The target was a copper resistance protein from Burkholderiaceae, or possibly one domain of it. Its binding site spanned several strands and the adjoining loops, and the binder was a 69-residue minibinder with three helices.

Target sequence: MNQLNYRWYRCLAPLAAFIATVAFTSSAFAHAMPQKEVPAPTTTVAAPQQVSITFDDPLEPAFSTLTLTNAKGQRVTKNKSQVAADNHKLMTLVLPALSPGRYTAHWAAVALDGHRTHGEYSFRVK

Starting binder: SPDEERSLAILDTMLRMLDALIAAARGSPREAELRHLREVVEKMKAAPEHNPEVDQIIFDNMLDYFVNQ

One side of the site comprised target residues Glu60 to Thr65, including the aromatic Phe63. The other included Val110 and the stretch from Asp113 to His118. The starting binder met both mainly through helices 2 and 3.

All structures and outcomes here were computed predictions, not laboratory measurements. Each mutant carried substitutions in the binder and was compared with the reference, the best design up to that point.

## Mutant 1: position 64

The predicted effect on affinity of aspartate 64 to proline was detrimental. The binder's Asp64, in helix 3, had only grazed target Lys80, and proline made no lasting contact. Proline lacks a backbone amide hydrogen, so a disturbed helix was a plausible cause. The starting design remained the reference.

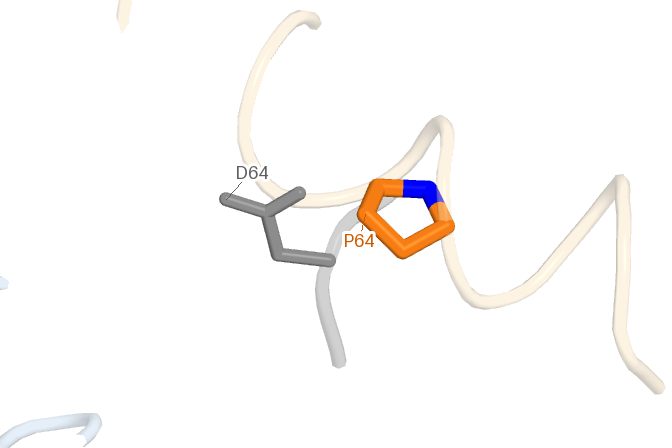
Aspartate 64 to proline, with the old binder overlaid on the new pose, the old side chain gray and the new orange; target residues, blue elsewhere, were too distant to draw. In every panel, a dashed line is a polar contact in that particular model; only those that persist from model to model count as bonds in the text.

## Mutant 2: position 14

For binding to the target, methionine 14 to histidine was predicted to be detrimental, and it was dropped. Both side chains reached from helix 1 to target Phe63. Since the contact survived, the stiffer, more polar histidine may simply have suited that hydrophobic ring less well.

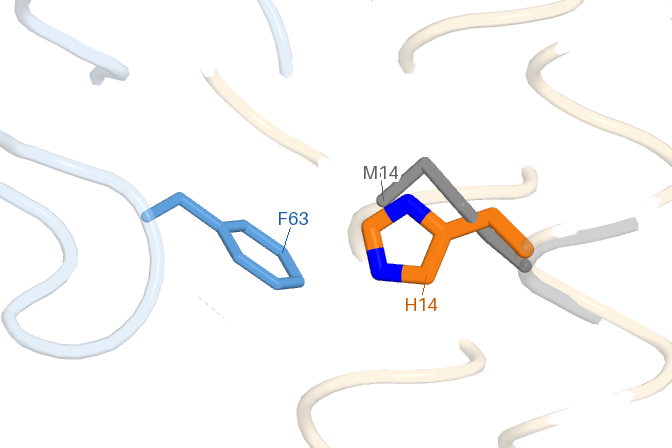
Methionine 14 to histidine, beside target Phe63.

## Mutant 3: position 7

With serine 7 to threonine, the binder's modelled hold on the target was essentially unchanged. Either residue, in helix 1, only brushed target Arg116, so the added methyl group presumably had little to engage. Serine was retained.

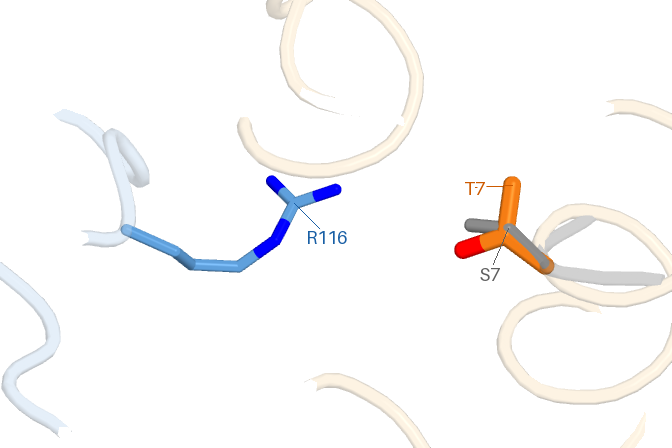
Serine 7 to threonine near target Arg116, with the old binder overlaid on the new pose.

## Mutant 4: positions 49, 61 and 62

Together, glutamate 49 to aspartate, asparagine 61 to glutamine and methionine 62 to phenylalanine probably improved binding, according to the prediction. In the binder's loop, residue 49 exchanged a hydrogen bond to target His31 for a backbone hydrogen bond to target Arg116, against which binder Asp55 also settled.

In helix 3, Asn61 had touched only target Thr65. The longer glutamine hydrogen-bonded to the backbone of target Pro61 and lay along Phe63, Ser64 and Thr65. Binder Phe62 kept methionine's contact with target Phe63, now pairing aromatic side chains. This mutant alone could not apportion the credit, and all three substitutions entered the new reference.

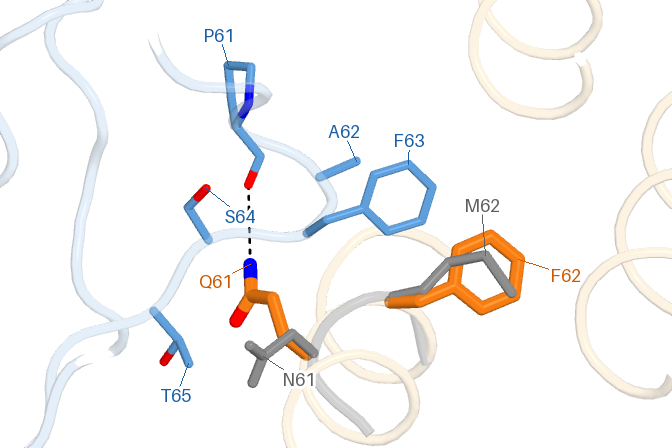
Asparagine 61 to glutamine and methionine 62 to phenylalanine, with target Pro61 through Thr65.

## Mutant 5: position 43

The lysine 43 to arginine variant was predicted to be an equivalent binder. Arginine preserved the helix 2 contact with target Asp113 and added a hydrogen bond to the backbone of target Leu112. Binder Asp49 meanwhile lost its bond to target Arg116, perhaps offsetting the gain. Lysine stayed.

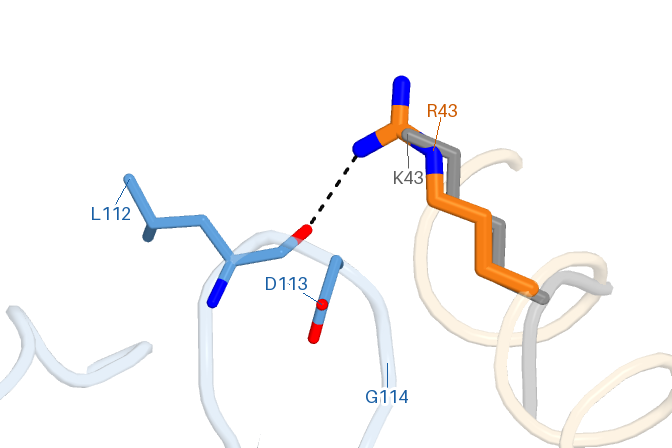
Lysine 43 to arginine, with target Leu112, Asp113 and Gly114.

## Mutant 6: positions 14, 54 and 61

Taken as a set, methionine 14 to valine, valine 54 to tyrosine and glutamine 61 to tyrosine appeared to disfavor predicted binding strongly. Binder residues 14 and 44 both lost touch with target Phe63. Tyr61 rested against target Ala62 and Thr65, without glutamine's hydrogen bond or its Phe63 contact. In helix 3, Tyr54 added a hydrogen bond to its existing partner, target His118, but the thinner coverage of Phe63 may have outweighed this. None was kept.

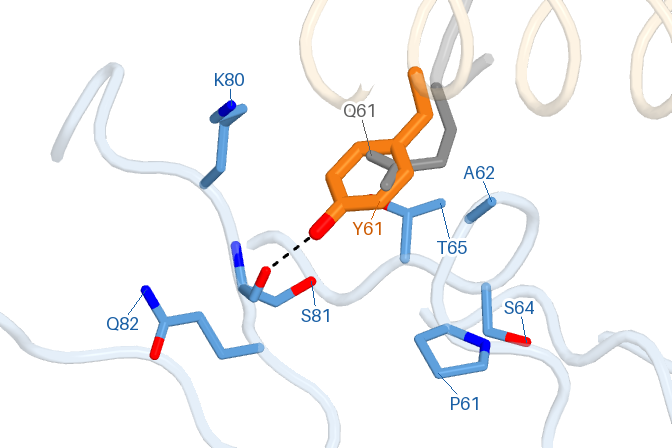
Glutamine 61 to tyrosine, with nearby target residues including Pro61, Ala62, Ser64 and Thr65.

## Mutant 7: positions 37, 55 and 64

The computed effect on affinity of leucine 37 to arginine, aspartate 55 to lysine and aspartate 64 to serine was severely detrimental. The binder could no longer be placed reliably, so its new contacts were unknown. Previously, Leu37 had met target Ala62 and Phe63, Asp55 had formed a salt bridge with target Arg116, and Asp64 had touched target Lys80. A charge in a hydrophobic patch and repulsion from Arg116 were both plausible causes. The set was discarded.

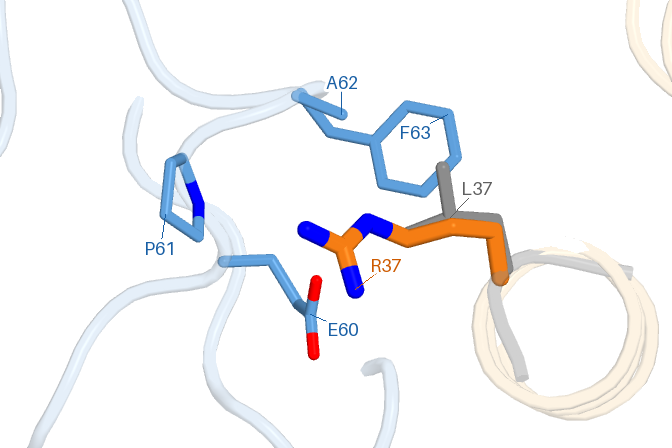
Leucine 37 to arginine, with target Glu60 through Phe63.

## Mutant 8: position 61

For predicted binding, returning glutamine 61 to asparagine was highly detrimental. The shorter amide hydrogen-bonded to target Thr65 but no longer reached the Pro61 backbone, Phe63 or Ser64. Binder Asp49, Asp64 and Tyr65 also lost contacts, although the binder's loop gained some with target His115. This isolated Gln61 as important to the reference, probably because its extra methylene placed the amide within reach of the target backbone. Glutamine was retained.

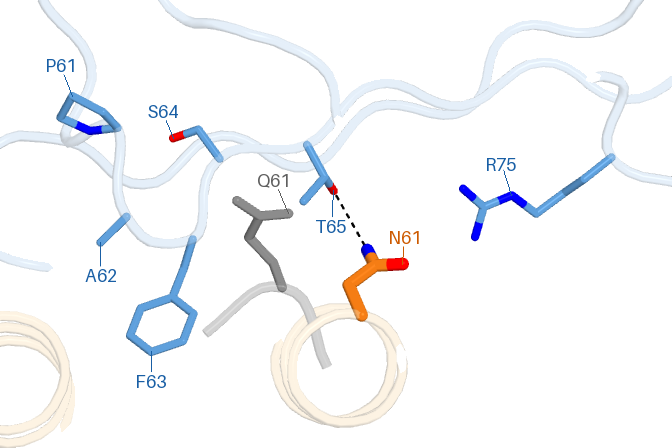
Glutamine 61 to asparagine, with target Pro61 through Thr65 and Arg75.

## Mutant 9: positions 14, 40 and 64

With methionine 14 to leucine, valine 40 to alanine and aspartate 64 to asparagine, the modelled hold loosened greatly. Residue 14 let go of target Phe63, and residue 64, now uncharged, of target Lys80. Ala40, in helix 2, still met target Glu60 and Phe63, though with less nonpolar surface to offer. Among other shifts, binder Gln61 lost its bond to the target backbone, suggesting a change in seating. The reference stood.

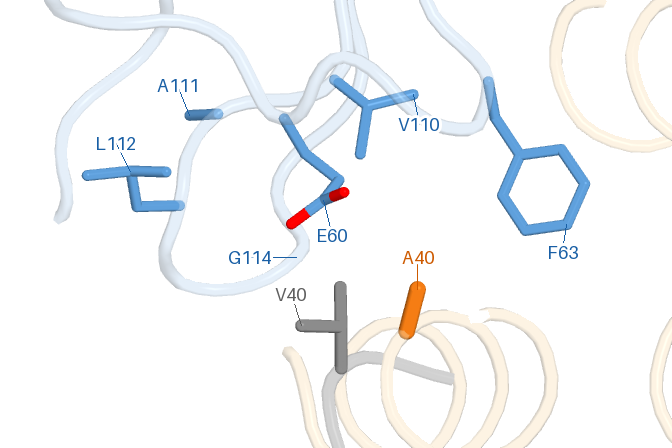
Valine 40 to alanine, with target residues including Glu60, Phe63 and Val110.

## Mutant 10: position 14

Methionine 14 to leucine alone probably made no difference to binding, as modelled, and was not adopted. This time leucine maintained the hydrophobic contact with target Phe63, and binder Phe62 gained a backbone-to-backbone hydrogen bond with target Ala62. The previous loss therefore seemed to stem from position 40, position 64 or the combination.

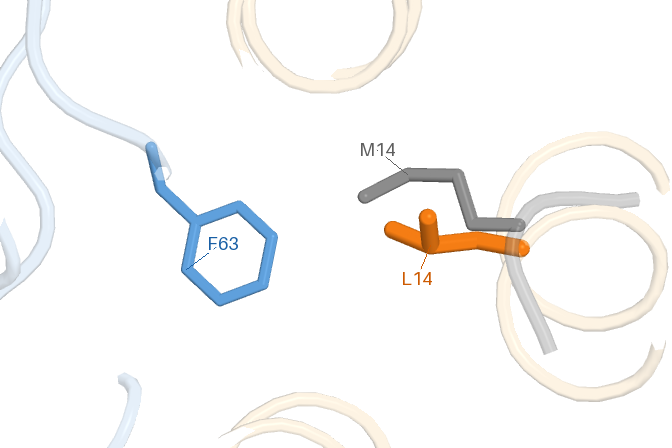
Methionine 14 to leucine, beside target Phe63.

## Mutant 11: position 37

The leucine 37 to alanine variant was predicted to be an improved binder and became the reference. Alanine, in helix 2, still touched target Phe63 but no longer Ala62. Binder Asp49 lost its hydrogen bond to target Arg116, and binder Asp55 kept only its salt bridge there. These losses did not explain the improvement, though a smaller side chain may have let the helix sit more comfortably against the target loop.

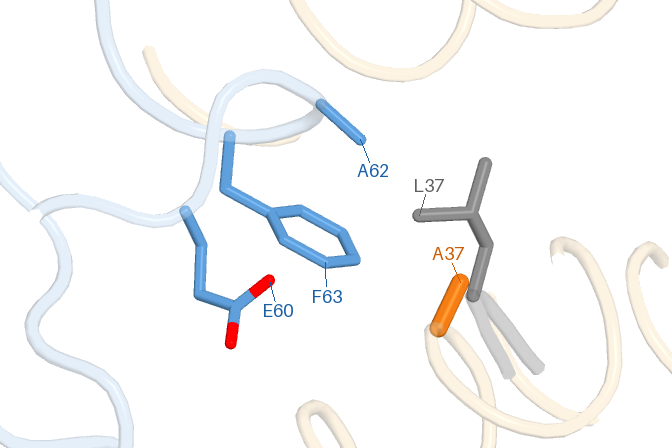
Leucine 37 to alanine, with target Glu60, Ala62 and Phe63.

## Mutant 12: positions 44, 54 and 66

Taken together, methionine 44 to serine, valine 54 to glutamate and phenylalanine 66 to valine appeared to disfavor binding sharply in the prediction, which gave no trustworthy arrangement of the complex. Binder Met44 had spanned target Phe63, Val110, Gly114 and Arg116, a surface that small, polar serine could hardly cover. However, Val54 had contacted target His118 and Phe66 target Ala62, so the added charge or the missing ring could also have contributed. All three were dropped.

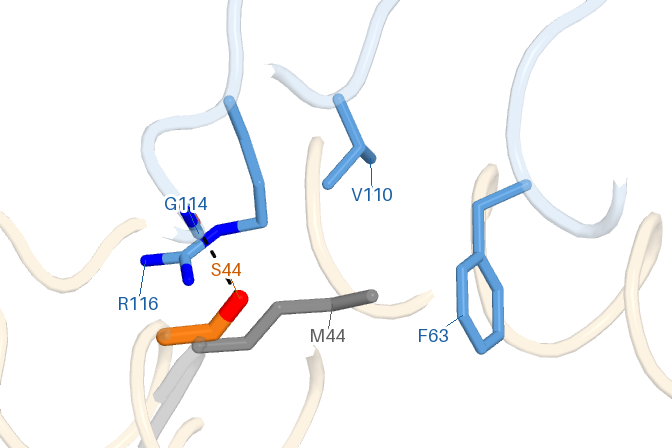
Methionine 44 to serine, with target Phe63, Val110, Gly114 and Arg116.

## Mutant 13: position 49

For aspartate 49 to tryptophan, no appreciable effect on affinity was expected. The binder's aspartate now only skimmed target His31 and Arg116, whereas tryptophan lay against Arg116 and made a backbone hydrogen bond to it. Extra contact from this loop position apparently counted for little, and aspartate stayed.

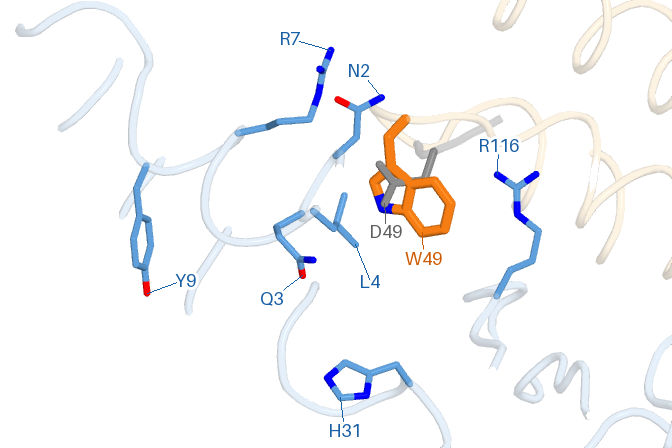
Aspartate 49 to tryptophan, with target residues including Tyr9, His31 and Arg116.

## Mutant 14: position 37

For binding to the target, alanine 37 to phenylalanine was computed to be very detrimental. The ring touched target Ala62 as well as Phe63, just as leucine had. Because alanine outperformed both larger residues, crowding seemed the likeliest explanation, and alanine was kept.

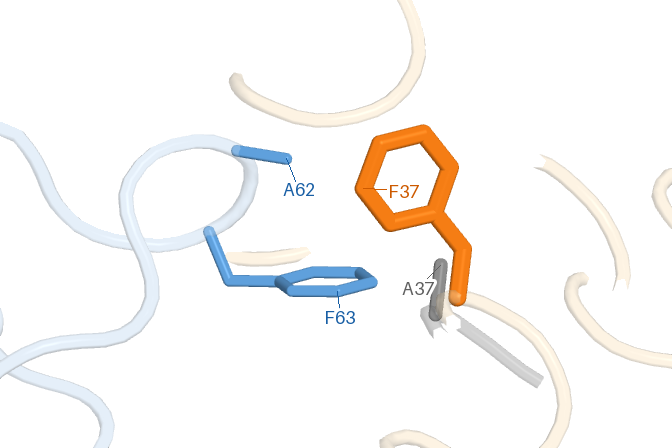
Alanine 37 to phenylalanine, with target Ala62 and Phe63.

## Mutant 15: positions 11, 49 and 60

With leucine 11 to isoleucine, aspartate 49 to glutamate and aspartate 60 to glycine, the predicted hold was about the same. Residues 11, in helix 1, and 49 remained at the fringe of target Arg116, the latter losing its faint contact with target His31. Residue 60, in helix 3, had no consistent target partner in either form. Their peripheral locations probably explained the tolerance, and none was carried forward.

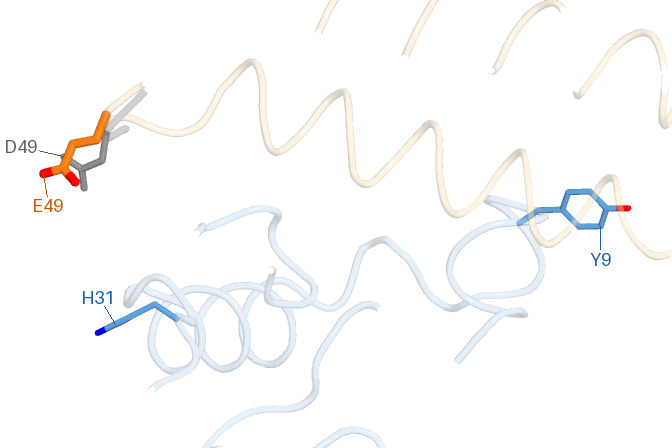
Aspartate 49 to glutamate, with target Tyr9 and His31.

## Mutant 16: positions 48, 54 and 61

Proline 48 to serine, valine 54 to methionine and glutamine 61 to tyrosine together probably impaired binding, as computed, and were not kept. Ser48 lost proline's contact with target His115, although its loop neighbors gained contacts. Met54 extended beyond target His118 to Ala108, Arg116 and Thr117. Tyr61 hydrogen-bonded to the target backbone at Ala62 instead of Pro61.

Elsewhere, binder Lys43, Ile58 and Asp64 parted from target Asp113, Val110 and Lys80, respectively. Removal of Gln61 was a reasonable suspect given the earlier results, but it was not isolated here.

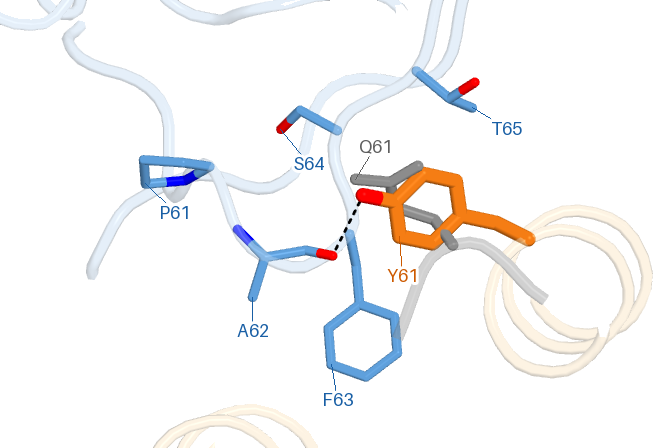
Glutamine 61 to tyrosine, with target Pro61 through Thr65.

## Mutant 17: position 54

Taken on its own, valine 54 to leucine appeared binding-neutral in the prediction. Leucine kept target His118 and also reached Arg116, against which binder Asp55 settled again. The position seemed to accept a larger aliphatic group without rewarding it, so valine remained.

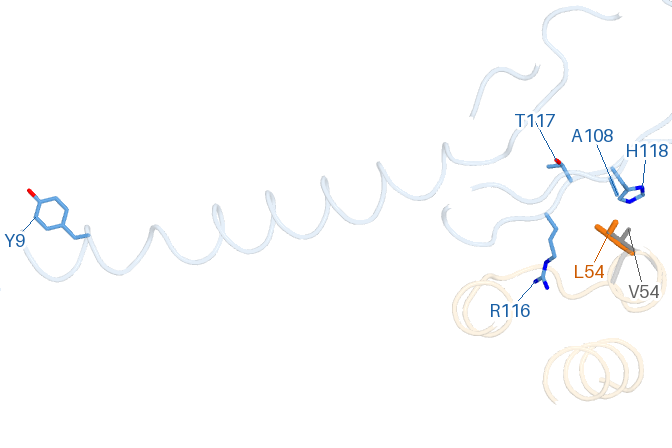
Valine 54 to leucine, with target residues including Ala108, Arg116 and His118.

## Mutant 18: position 65

For tyrosine 65 to phenylalanine, the expected effect on affinity was negligible. Both rings, near the end of helix 3, rested on target Pro61 and Ala62, suggesting that this nonpolar contact did not need the hydroxyl. The reference kept tyrosine.

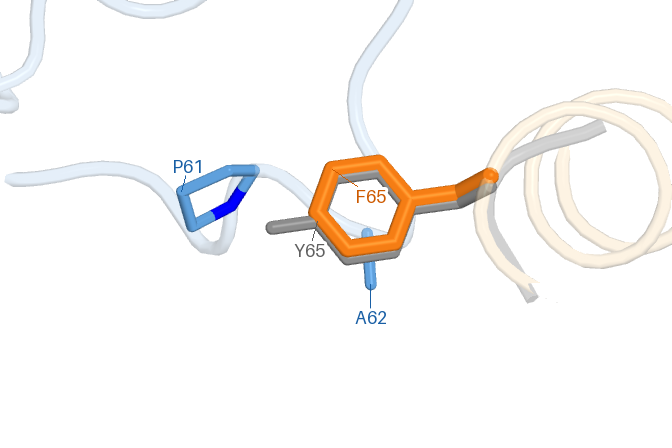
Tyrosine 65 to phenylalanine, with target Pro61 and Ala62.

## Mutant 19: positions 49, 51 and 53

For predicted binding, combining aspartate 49 to glutamate, asparagine 51 to arginine and glutamate 53 to isoleucine was detrimental. Loop residues 49 and 51 still made only glancing contact with target Arg116 and His118, respectively, and residue 53, in helix 3, stayed off the interface. Binder Asp64 lost touch with target Lys80. The contacts offered little explanation, though a more positive binder surface near Arg116 may have been unfavorable. The set was dropped.

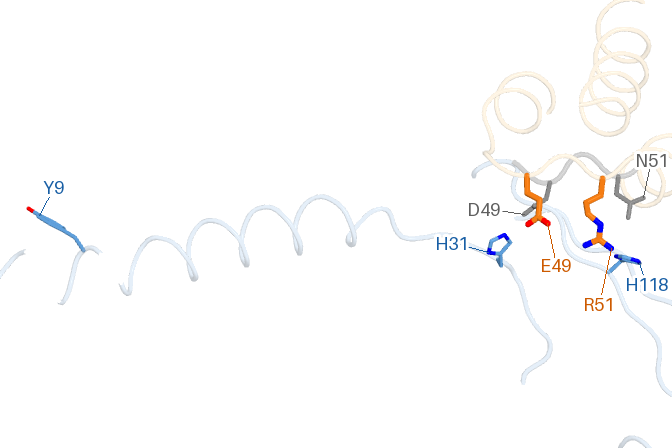
Aspartate 49 to glutamate and asparagine 51 to arginine, with target Tyr9, His31 and His118.

## The final design

The best design was mutant 11, which had a confidently modelled interface and was predicted to bind far better than the start. It carried leucine 37 to alanine, glutamate 49 to aspartate, asparagine 61 to glutamine and methionine 62 to phenylalanine.

Final binder: SPDEERSLAILDTMLRMLDALIAAARGSPREAELRHAREVVEKMKAAPDHNPEVDQIIFDQFLDYFVNQ

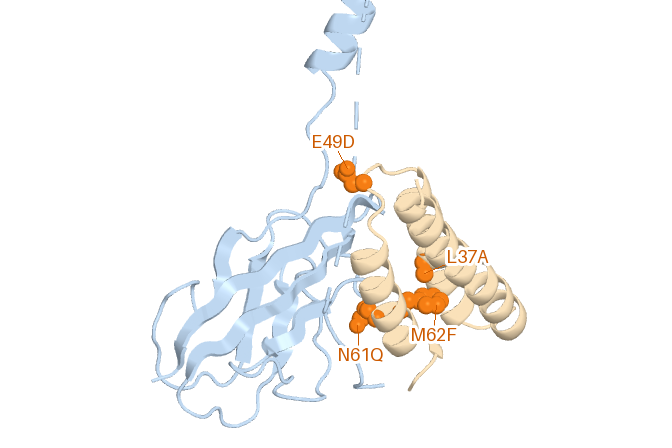
The final complex, with the target pale blue, the binder pale orange and side chains that differ from the start as orange spheres.

## What the target wanted

The predictions favored a largely hydrophobic enclosure for target Phe63, built from binder Met14, Ala37, Val40, Val41, Met44, Ile58 and Phe62. Single substitutions gave the clearest lessons: a small side chain at 37, methionine or leucine rather than histidine at 14, and glutamine at 61, long enough to hydrogen-bond to the backbone of target Pro61.

In the favored design, binder Met44 and Ile58 also reached target Val110 and Arg116, while binder Asp55 and Asp64 formed salt bridges with target Arg116 and Lys80. The case for keeping long nonpolar residues and acids at these positions rested mainly on contacts and combined substitutions. Binder position 49 tolerated very different side chains, 54 accepted valine or leucine, and 65 tyrosine or phenylalanine.

The predictions argued against bulk at 37, shortening Gln61 and proline within helix 3, and more tentatively against tyrosine at 61, a small polar residue at 44 and positive charge near target Arg116. They favored a good fit around target Phe63 over simply adding contacts.